The binder covered a largely helical face of its target, a DUF1828 domain-containing protein from the Terrabacteria group. A tryptophan, a phenylalanine and several leucines ran along the target's C-terminal helix, bordered by polar side chains and a partly hydrophobic loop.

Target sequence: MLDLYEAVKNCKLGAFLRTFENRIIITTLIFFKNYDESVALYIEPTDEENTYIISDCHSVTDYWETMYINPDDFKEQISKIGISFEDRCFNSKIYATNEQDLHSSIWRFIEKLFLLANIELLK

Starting minibinder, 73 residues: MAKVNLKIKGVEDKEKAKIIAKQITRIVKYLDKDDAARFLNFLAGVGILKNVEYDEEKDEFTADVKLSKRALN

In silico complex, binder last:
Amino acid sequence: MLDLYEAVKNCKLGAFLRTFENRIIITTLIFFKNYDESVALYIEPTDEENTYIISDCHSVTDYWETMYINPDDFKEQISKIGISFEDRCFNSKIYATNEQDLHSSIWRFIEKLFLLANIELLK
Amino acid sequence: MAKVNLKIKGVEDKEKAKIIAKQITRIVKYLDKDDAARFLNFLAGVGILKNVEYDEEKDEFTADVKLSKRALN
């Protein structure tokens, strides 16, 4: 079983880490266009071994609202990105038994957020 | 950390290409070389970039901004 905090720290996401309850909160150095605040994520364990939930904490939704982007105009593109959405948050369930797999899973999630934030440029 | 030189070639909307190129360059700046390569190759795979290469002499990545209609295909 991974030490989640140390594993995330070792991913070197260029970010500030803190904990809150069982969550690791990652303040990334990744910025959306015309948005001065960096993207924040959280990762938390589940009751399944080696299984974690990662969330964007409504970062994309807040950005869309700020930029007057209506997601209804991009339903097909959003669907092709293939990411779970609930309560204004994008989420993914990840499985990782080591730091390398965790690192790759976090990056795949960040890459999807980058596409979602730039959804207008991909139409 | 890492550096990238993005070129805008034959794109329909040059202003959009400039905006996303600036954003990509900013992100790569905070990545180590391995993470930068992963990110840039991901962008090539989805049709935002093409011709992602590493220039050993300048210690920087190079790529062309594409912004294909077929992004996400």
């Amino acid at each position: 079983m991974l030490d989640l905090y140390e594993a995330v720290k070792n991913c070197k996401l260029g970010a500030f880490l803190r904990t809150f309850e069982n969550r690791i909160i990652i303040t990334t150095l990744i910025f959306f266009k015309n948005y001065d605040e960096s993207v924040a994520l959280y990762i938390e364990p589940t009751d399944e071994e080696n299984t974690y939930i990662i969330s964007d904490c409504h970062s994309v939704t807040d950005y869309w609202e700020t930029m007057y982007i209506n997601p209804d105009d991009f339903k097909e593109q959003i669907s092709k990105i293939g990411i779970s959405f609930e309560d204004r948050c994008f989420n993914s369930k990840i499985y990782a038994t080591n730091e390398q797999d965790l690192h790759s899973s976090i990056w795949r999630f960040i890459e999807k957020l980058f596409l979602l934030a730039n959804i207008e440029l991909l139409k | 950390m890492a550096k990238v030189n993005l070129k805008i070639k034959g794109v329909e909307d040059k202003e959009k290409a400039k905006i996303i190129a600036k954003q990509i360059t900013r992100i790569v700046k905070y990545l180590d070389k391995d993470d930068a390569a992963r990110f840039l190759n991901f962008l090539a795979g989805v049709g935002i970039l093409k011709n992602v290469e590493y220039d050993e002499e300048k210690d920087e990545f190079t790529a062309d901004v594409k912004l294909s209609k077929r992004a996400l295909n």

Binder helix 1 lay against target Leu29, Ile30, Phe31 and Lys33 and reached across to Phe114, Asn118 and Leu121. Helix 2 followed the target helix from His103 to Leu115, and the binder's tail rested near target Ile81 and Leu122. All structures and effects described here came from computational prediction, and none was measured. Each round mutated the baseline, meaning the best design up to that point.

## Round 1: K16Y and I19L

Two mutations went into helix 1, where Lys16 had touched target Leu121 and Ile19 target Lys33. Predicted affinity was much lower, and the pair was dropped. Tyr16 contacted target Lys33 and Leu121 and hydrogen-bonded to Asn118, while Leu19 met target Lys33 and Asn34. Despite further gains elsewhere, binder Phe39 lost target Trp107 and binder Ile48 lost target Leu122, suggesting an unfavorable shift in how the binder sat.

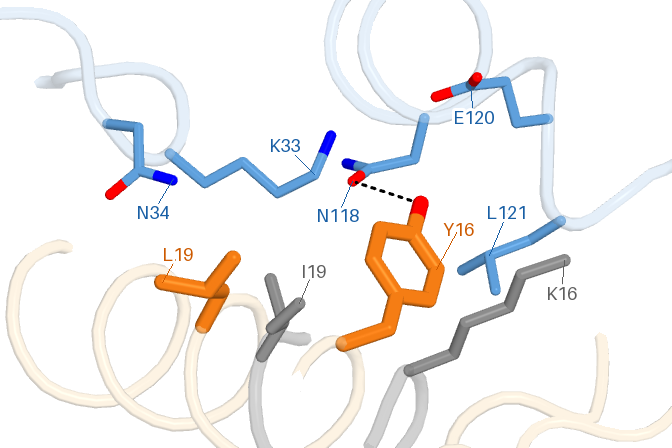
K16Y and I19L near target Lys33, Asn34, Asn118 and Leu121, with old side chains in gray, new ones in orange and target residues in blue. Each close-up shows one of several predicted models, with close polar atoms joined by dashes; a bond that most other predictions lack is treated as absent in the text.

## Round 2: D35S and R38S

In helix 2, Asp35 had hydrogen-bonded to target His103, while Arg38 had bonded to target Ser104 and leaned on Trp107. With both as serine, predicted affinity was lower, so the baseline stood. Ser35 had no lasting partner and Ser38 only grazed target Arg108. Serine was probably too short to reach the old partners, though the cost could not be divided between the mutations.

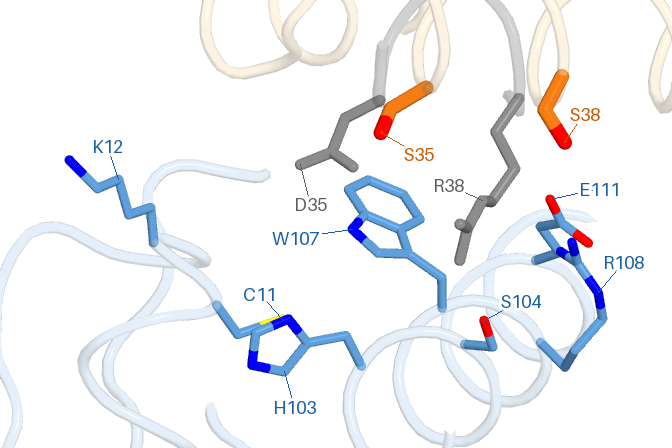
D35S and R38S with target His103, Ser104, Trp107 and Arg108.

## Round 3: Q23Y

Gln23 in helix 1, a hydrogen-bond partner of target Asn118, became tyrosine. The variant had lower predicted affinity and was set aside. Tyr23 bonded to the backbone of target Phe31 and Phe32 and touched Lys33, Phe114 and Asn118, but the Asn118 hydrogen bond disappeared and binder Ile19 lost target Lys33. The ring's broader contact apparently did not make up for a well-placed amide.

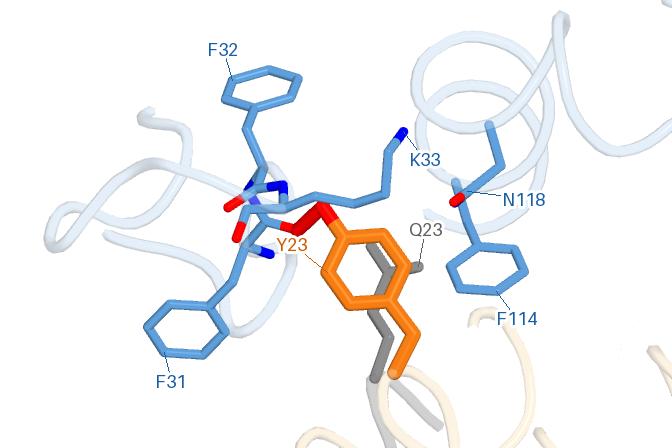
Q23Y among target Phe31, Phe32, Lys33, Phe114 and Asn118.

## Round 4: L43A

Leu43 in helix 2, which had rested against target Phe114, was shortened to alanine. Predicted affinity was higher, and L43A entered the baseline. Ala43 made no consistent target contact, so the contacts did not explain the gain. Removing bulk may have let neighboring side chains settle better around the target ring.

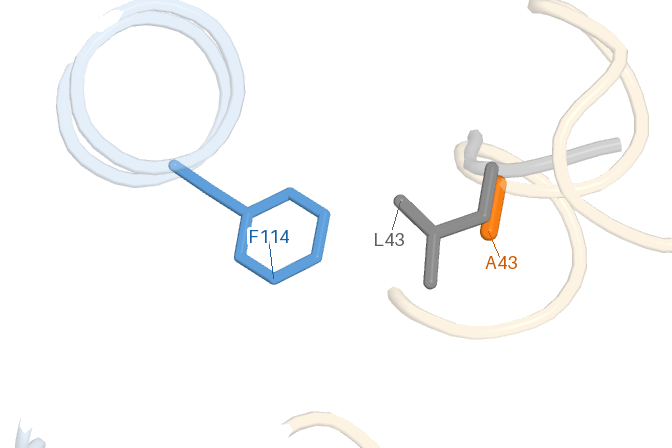
L43A beside target Phe114.

## Round 5: Y30H and K50A

Tyr30 in helix 1 had touched target Leu29, whereas the loop residue Lys50 had no regular partner on the target. Together the mutations gave higher predicted affinity, and both were carried forward. His30 kept the contact with target Leu29, Ala50 remained unengaged, and binder Gln23 gained a hydrogen bond to the backbone of target Phe31. Helix 1 may have fitted the target loop better, but neither mutation could be credited alone.

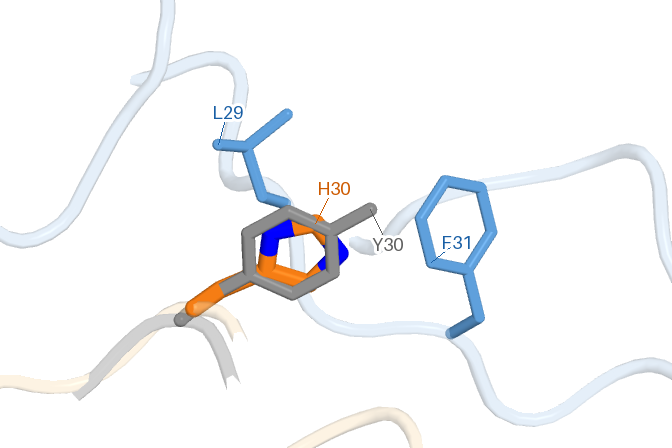
Y30H next to target Leu29 and Phe31.

## Round 6: L31E

Glutamate replaced Leu31, a loop residue lying against target Trp107. Predicted affinity was about the same, and the baseline kept leucine. Glu31 still met the tryptophan, plausibly through its methylene groups. Binder Phe39 and Leu72 gained target Glu111 and Ile119, respectively, while binder Gln23 lost its backbone bond to target Phe31.

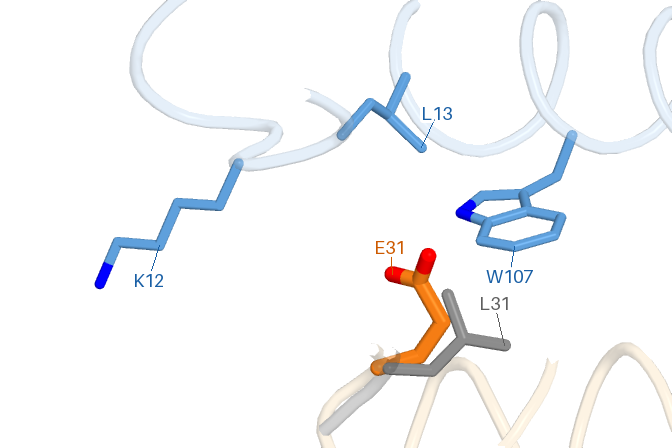
L31E with target Lys12, Leu13 and Trp107.

## Round 7: I27Y

Ile27 in helix 1 had sat against target Ile30 and Phe114. Changing it to tyrosine sent predicted affinity far lower, and the mutation was rejected. The binder could no longer be placed reliably, so no new contacts could be read. A long ring with a polar tip probably did not fit this hydrophobic space.

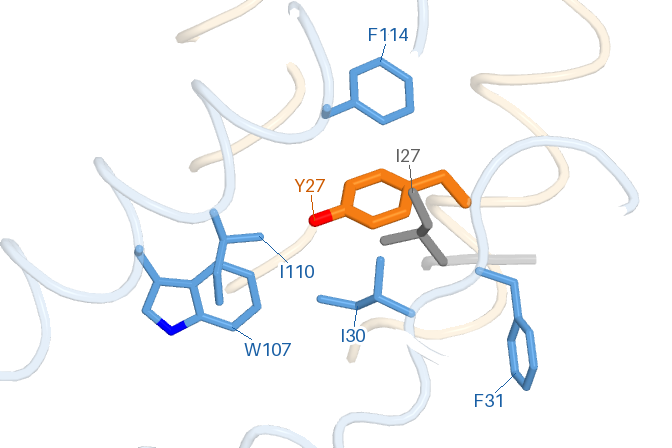
I27Y with target Ile30, Phe31, Trp107, Ile110 and Phe114.

## Round 8: V46I

Val46 in helix 2, in marginal contact with target Leu115, was enlarged by one carbon. Predicted affinity came out lower, so valine stayed. Ile46 touched the same leucine just as lightly. The added bulk seemed to bury nothing useful, but the contacts gave no clear reason for the loss.

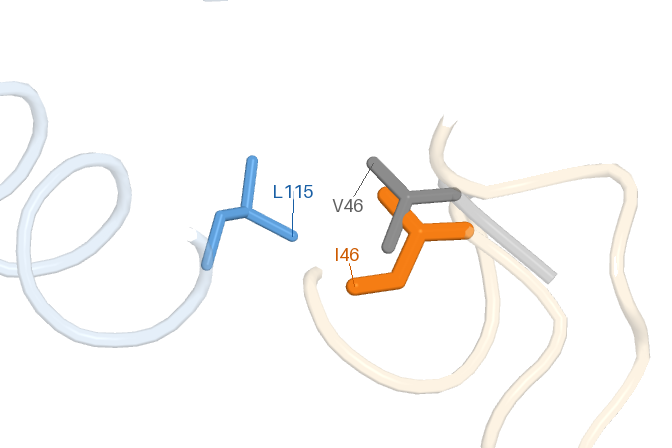
V46I opposite target Leu115.

## Round 9: D35N

In the current baseline, Asp35 hydrogen-bonded to target His103 and Trp107 and lay against the tryptophan. Asparagine here produced higher predicted affinity and was adopted. Asn35 kept those interactions and added bonds to the backbone of target Cys11 and Lys12, although binder Ile20 lost target Asn118. Unlike a carboxylate, an amide can donate hydrogen bonds to backbone carbonyls, which likely accounted for the gain.

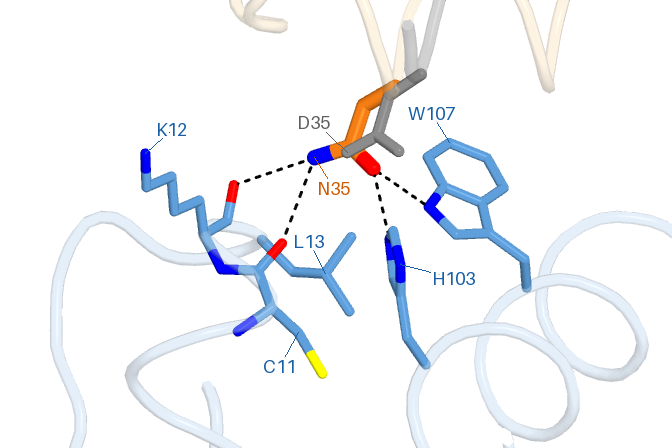
D35N among target Cys11, Lys12, His103 and Trp107.

## Round 10: I20M

Ile20 in helix 1, by now touching only target Phe114, became methionine. This left predicted affinity essentially unchanged and was not kept. Met20 reached target Asn118, Leu121 and Leu122 as well as Phe114. The cost of ordering a more flexible side chain may have offset the extra contact.

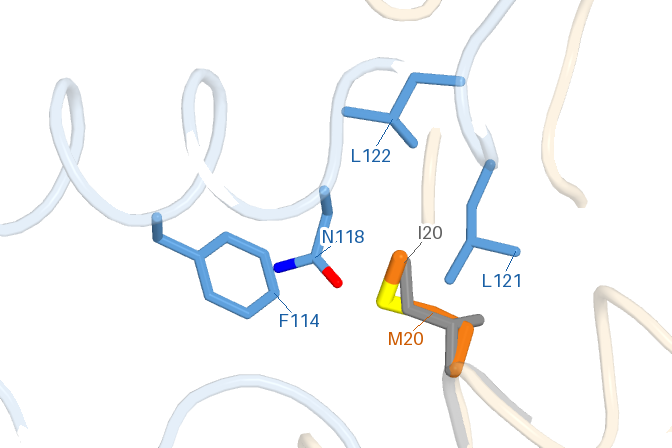
I20M with target Phe114, Asn118, Leu121 and Leu122.

## Round 11: A71V

In the binder's tail, Ala71 had brushed target Leu115. Valine made no appreciable difference to predicted affinity, and the baseline held. Val71 settled against target Leu122, while binder Arg38 traded its packing against target Ser104 for His103. A little more hydrophobic contact at this edge seemed to count for little.

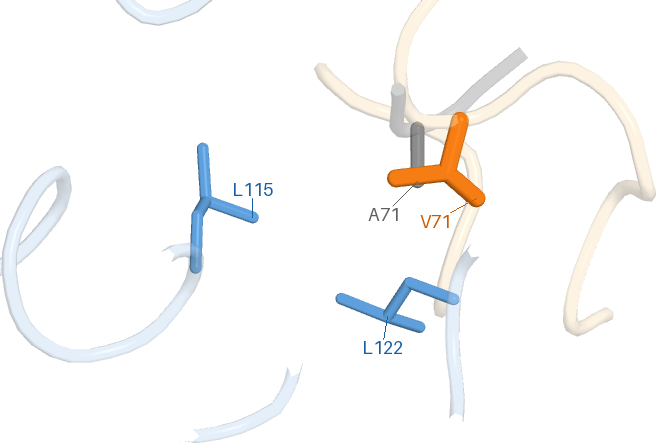
A71V near target Leu115 and Leu122.

## Round 12: A2S

Ala2, near the binder's N terminus, had no persistent target contact. Predicted affinity stayed level with serine, which was not retained. Ser2 was equally uninvolved, consistent with a position outside the interface, although binder Arg38 stopped packing against target Ser104.

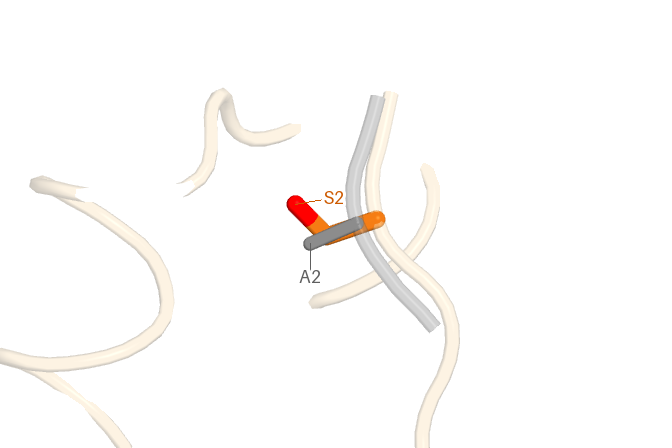
A2S, with no target residue near enough to draw.

## Round 13: F42Q and N73L

Phe42 in helix 2 had covered target Glu111, Phe114 and Leu115, and the terminal Asn73 had grazed target Lys80. The double mutant's predicted affinity was much lower, and it was discarded. Its position on the target was too uncertain to assign contacts. Losing a central aromatic ring seemed the likelier cause, but the mutations were not tested separately.

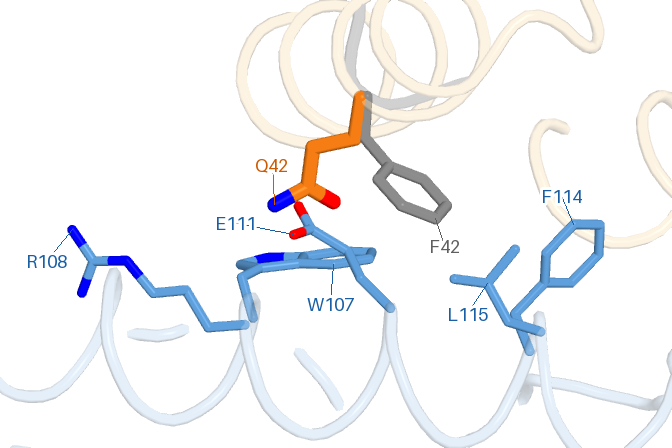
F42Q, overlaid on the baseline pose, with target Trp107, Glu111, Phe114 and Leu115.

## Round 14: D59E

Asp59 in strand 3, without a stable target partner, was lengthened to glutamate. Predicted affinity hardly moved, and aspartate remained. Glu59 also stayed out of the interface, while binder Ile20 regained target Asn118. Keeping the same charge away from the target presumably disturbed little.

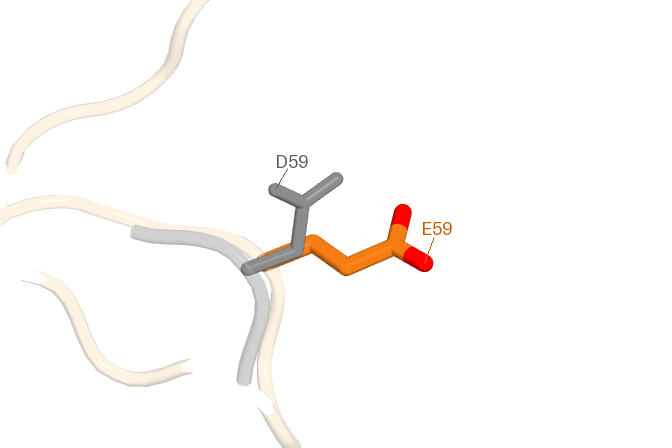
D59E, with no target residue within drawing range.

## Round 15: K29S

Lys29 belonged to helix 1 but had no sustained contact with the target. Serine gave similar predicted affinity and was not carried forward. Ser29 found no partner either, suggesting that the interface needed neither length nor positive charge here.

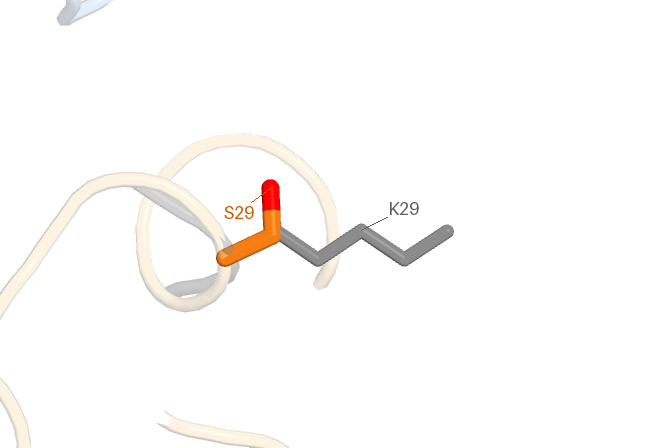
K29S, with no target residue close enough to appear.

## Round 16: N73Q

The terminal Asn73, lightly touching target Lys80, became glutamine. No real change in predicted affinity followed, and the baseline stood. Gln73 made the same glancing contact, so the longer amide apparently offered nothing more at the end of the chain.

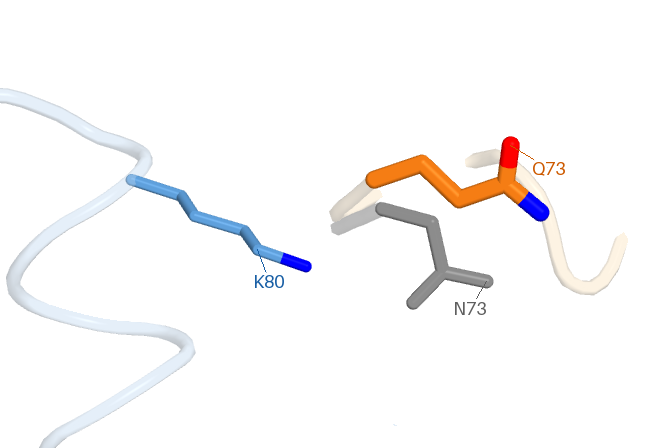
N73Q beside target Lys80.

## Round 17: V11A and I20M

The loop residue Val11 had no regular target contact, while Ile20 rested on target Phe114. With both mutated, predicted affinity was comparable to the baseline's, and neither change was kept. Ala11 stayed unengaged and Met20 added target Leu121. Binder Ile27 exchanged target Ile30 for Leu29, binder Leu72 gained target Lys80, and binder Gln23 lost target Phe32 and Phe114. These gains and losses may have cancelled out.

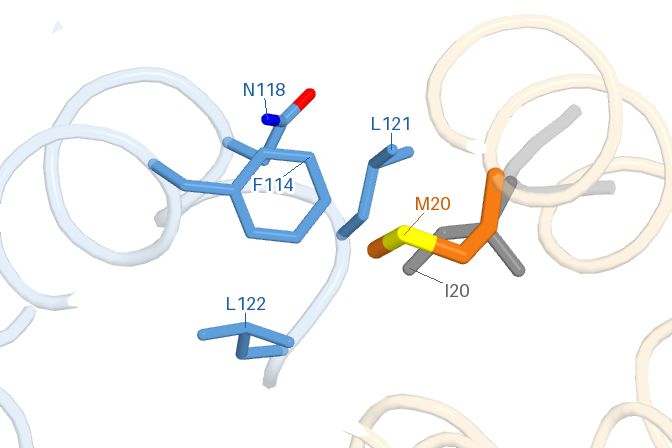
I20M in the double mutant, with target Phe114, Asn118, Leu121 and Leu122.

## Round 18: Q23V and N35E

Gln23 had bonded to target Asn118 and touched Phe32 and Phe114, while Asn35 had bonded to target Cys11, Lys12, His103 and Trp107. Predicted affinity was far lower after the two mutations, and both were dropped. No dependable binding arrangement emerged. Valine has no polar side-chain group and glutamate lacks the amide donor, so either or both could have removed an anchor.

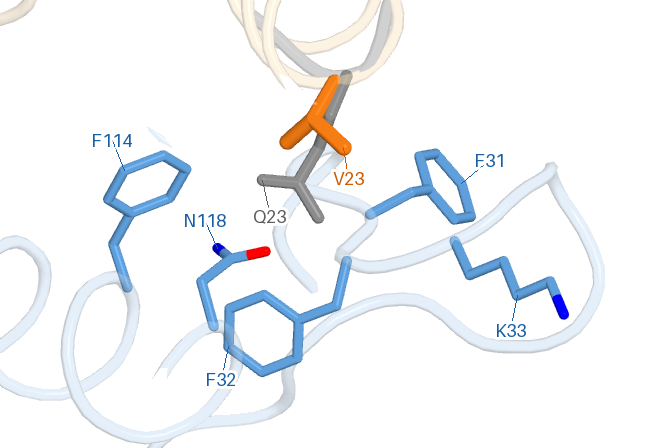
Q23V, superimposed on the baseline pose, with target Phe31, Phe32, Phe114 and Asn118.

## Round 19: N35F

Phenylalanine replaced Asn35, which had linked the backbone of target Cys11 and Lys12 with target His103 and Trp107. The result was much lower predicted affinity, and asparagine stayed. Phe35 lay against target Trp107 but made none of the hydrogen bonds. Binder Phe39 also lost target Trp107, and binder Phe42 lost target Phe114, suggesting that the ring both removed a polar anchor and unsettled helix 2.

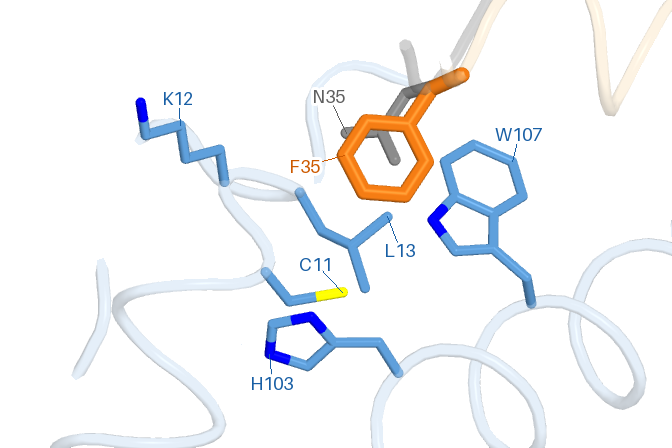
N35F among target Cys11, Lys12, His103 and Trp107.

## The resulting design

The best design was the baseline from round 9, carrying Y30H, D35N, L43A and K50A. Its predicted affinity was much higher than the starting design's, and its interface was modelled with confidence.

Final sequence: MAKVNLKIKGVEDKEKAKIIAKQITRIVKHLDKDNAARFLNFAAGVGILANVEYDEEKDEFTADVKLSKRALN

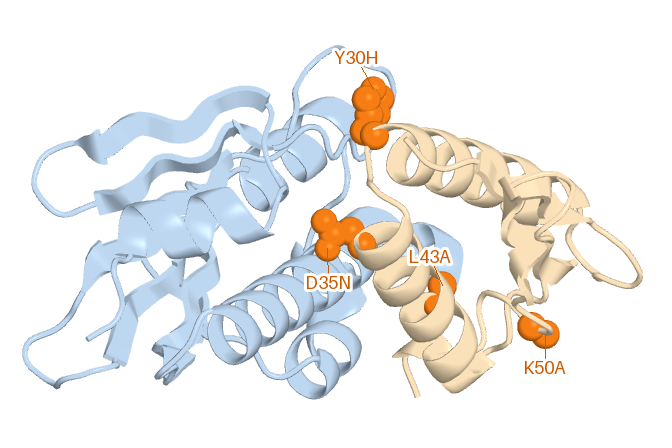
The whole final complex, with the target in pale blue, the binder in pale orange and side chains that differ from the start as orange spheres.

## What the predictions favored

The predictions favored a closely fitted hydrophobic center, with binder Ile20, Ile27, Phe39 and Phe42 around target Phe114, and Phe39 also against target Trp107. Isoleucine suited binder position 27 far better than tyrosine, and the ring at 42 appeared worth keeping, though that evidence came from a double mutant. Nearby, smaller side chains did better: alanine over leucine at 43, and valine over isoleucine at 46. Binder Ile48 and Leu72 extended the nonpolar cover to target Leu122.

On either side of this center, the models preferred amides. Asparagine at binder position 35 tied a target loop to the target helix and outperformed both aspartate and phenylalanine. Glutamine at 23 supplied the bond to target Asn118. Binder Arg38, reaching target Ser104 and Trp107, and binder His30, beside target Leu29 and Phe31, were supported only by paired mutations.

Changes at binder positions 2, 29 and 59, and modest ones in the tail, made little predicted difference, while position 31 tolerated glutamate and 20 tolerated methionine. The changes to avoid were aromatic rings at 23, 27 or 35, extra bulk at 43 or 46, and trading the anchoring hydrogen bonds for more surface contact.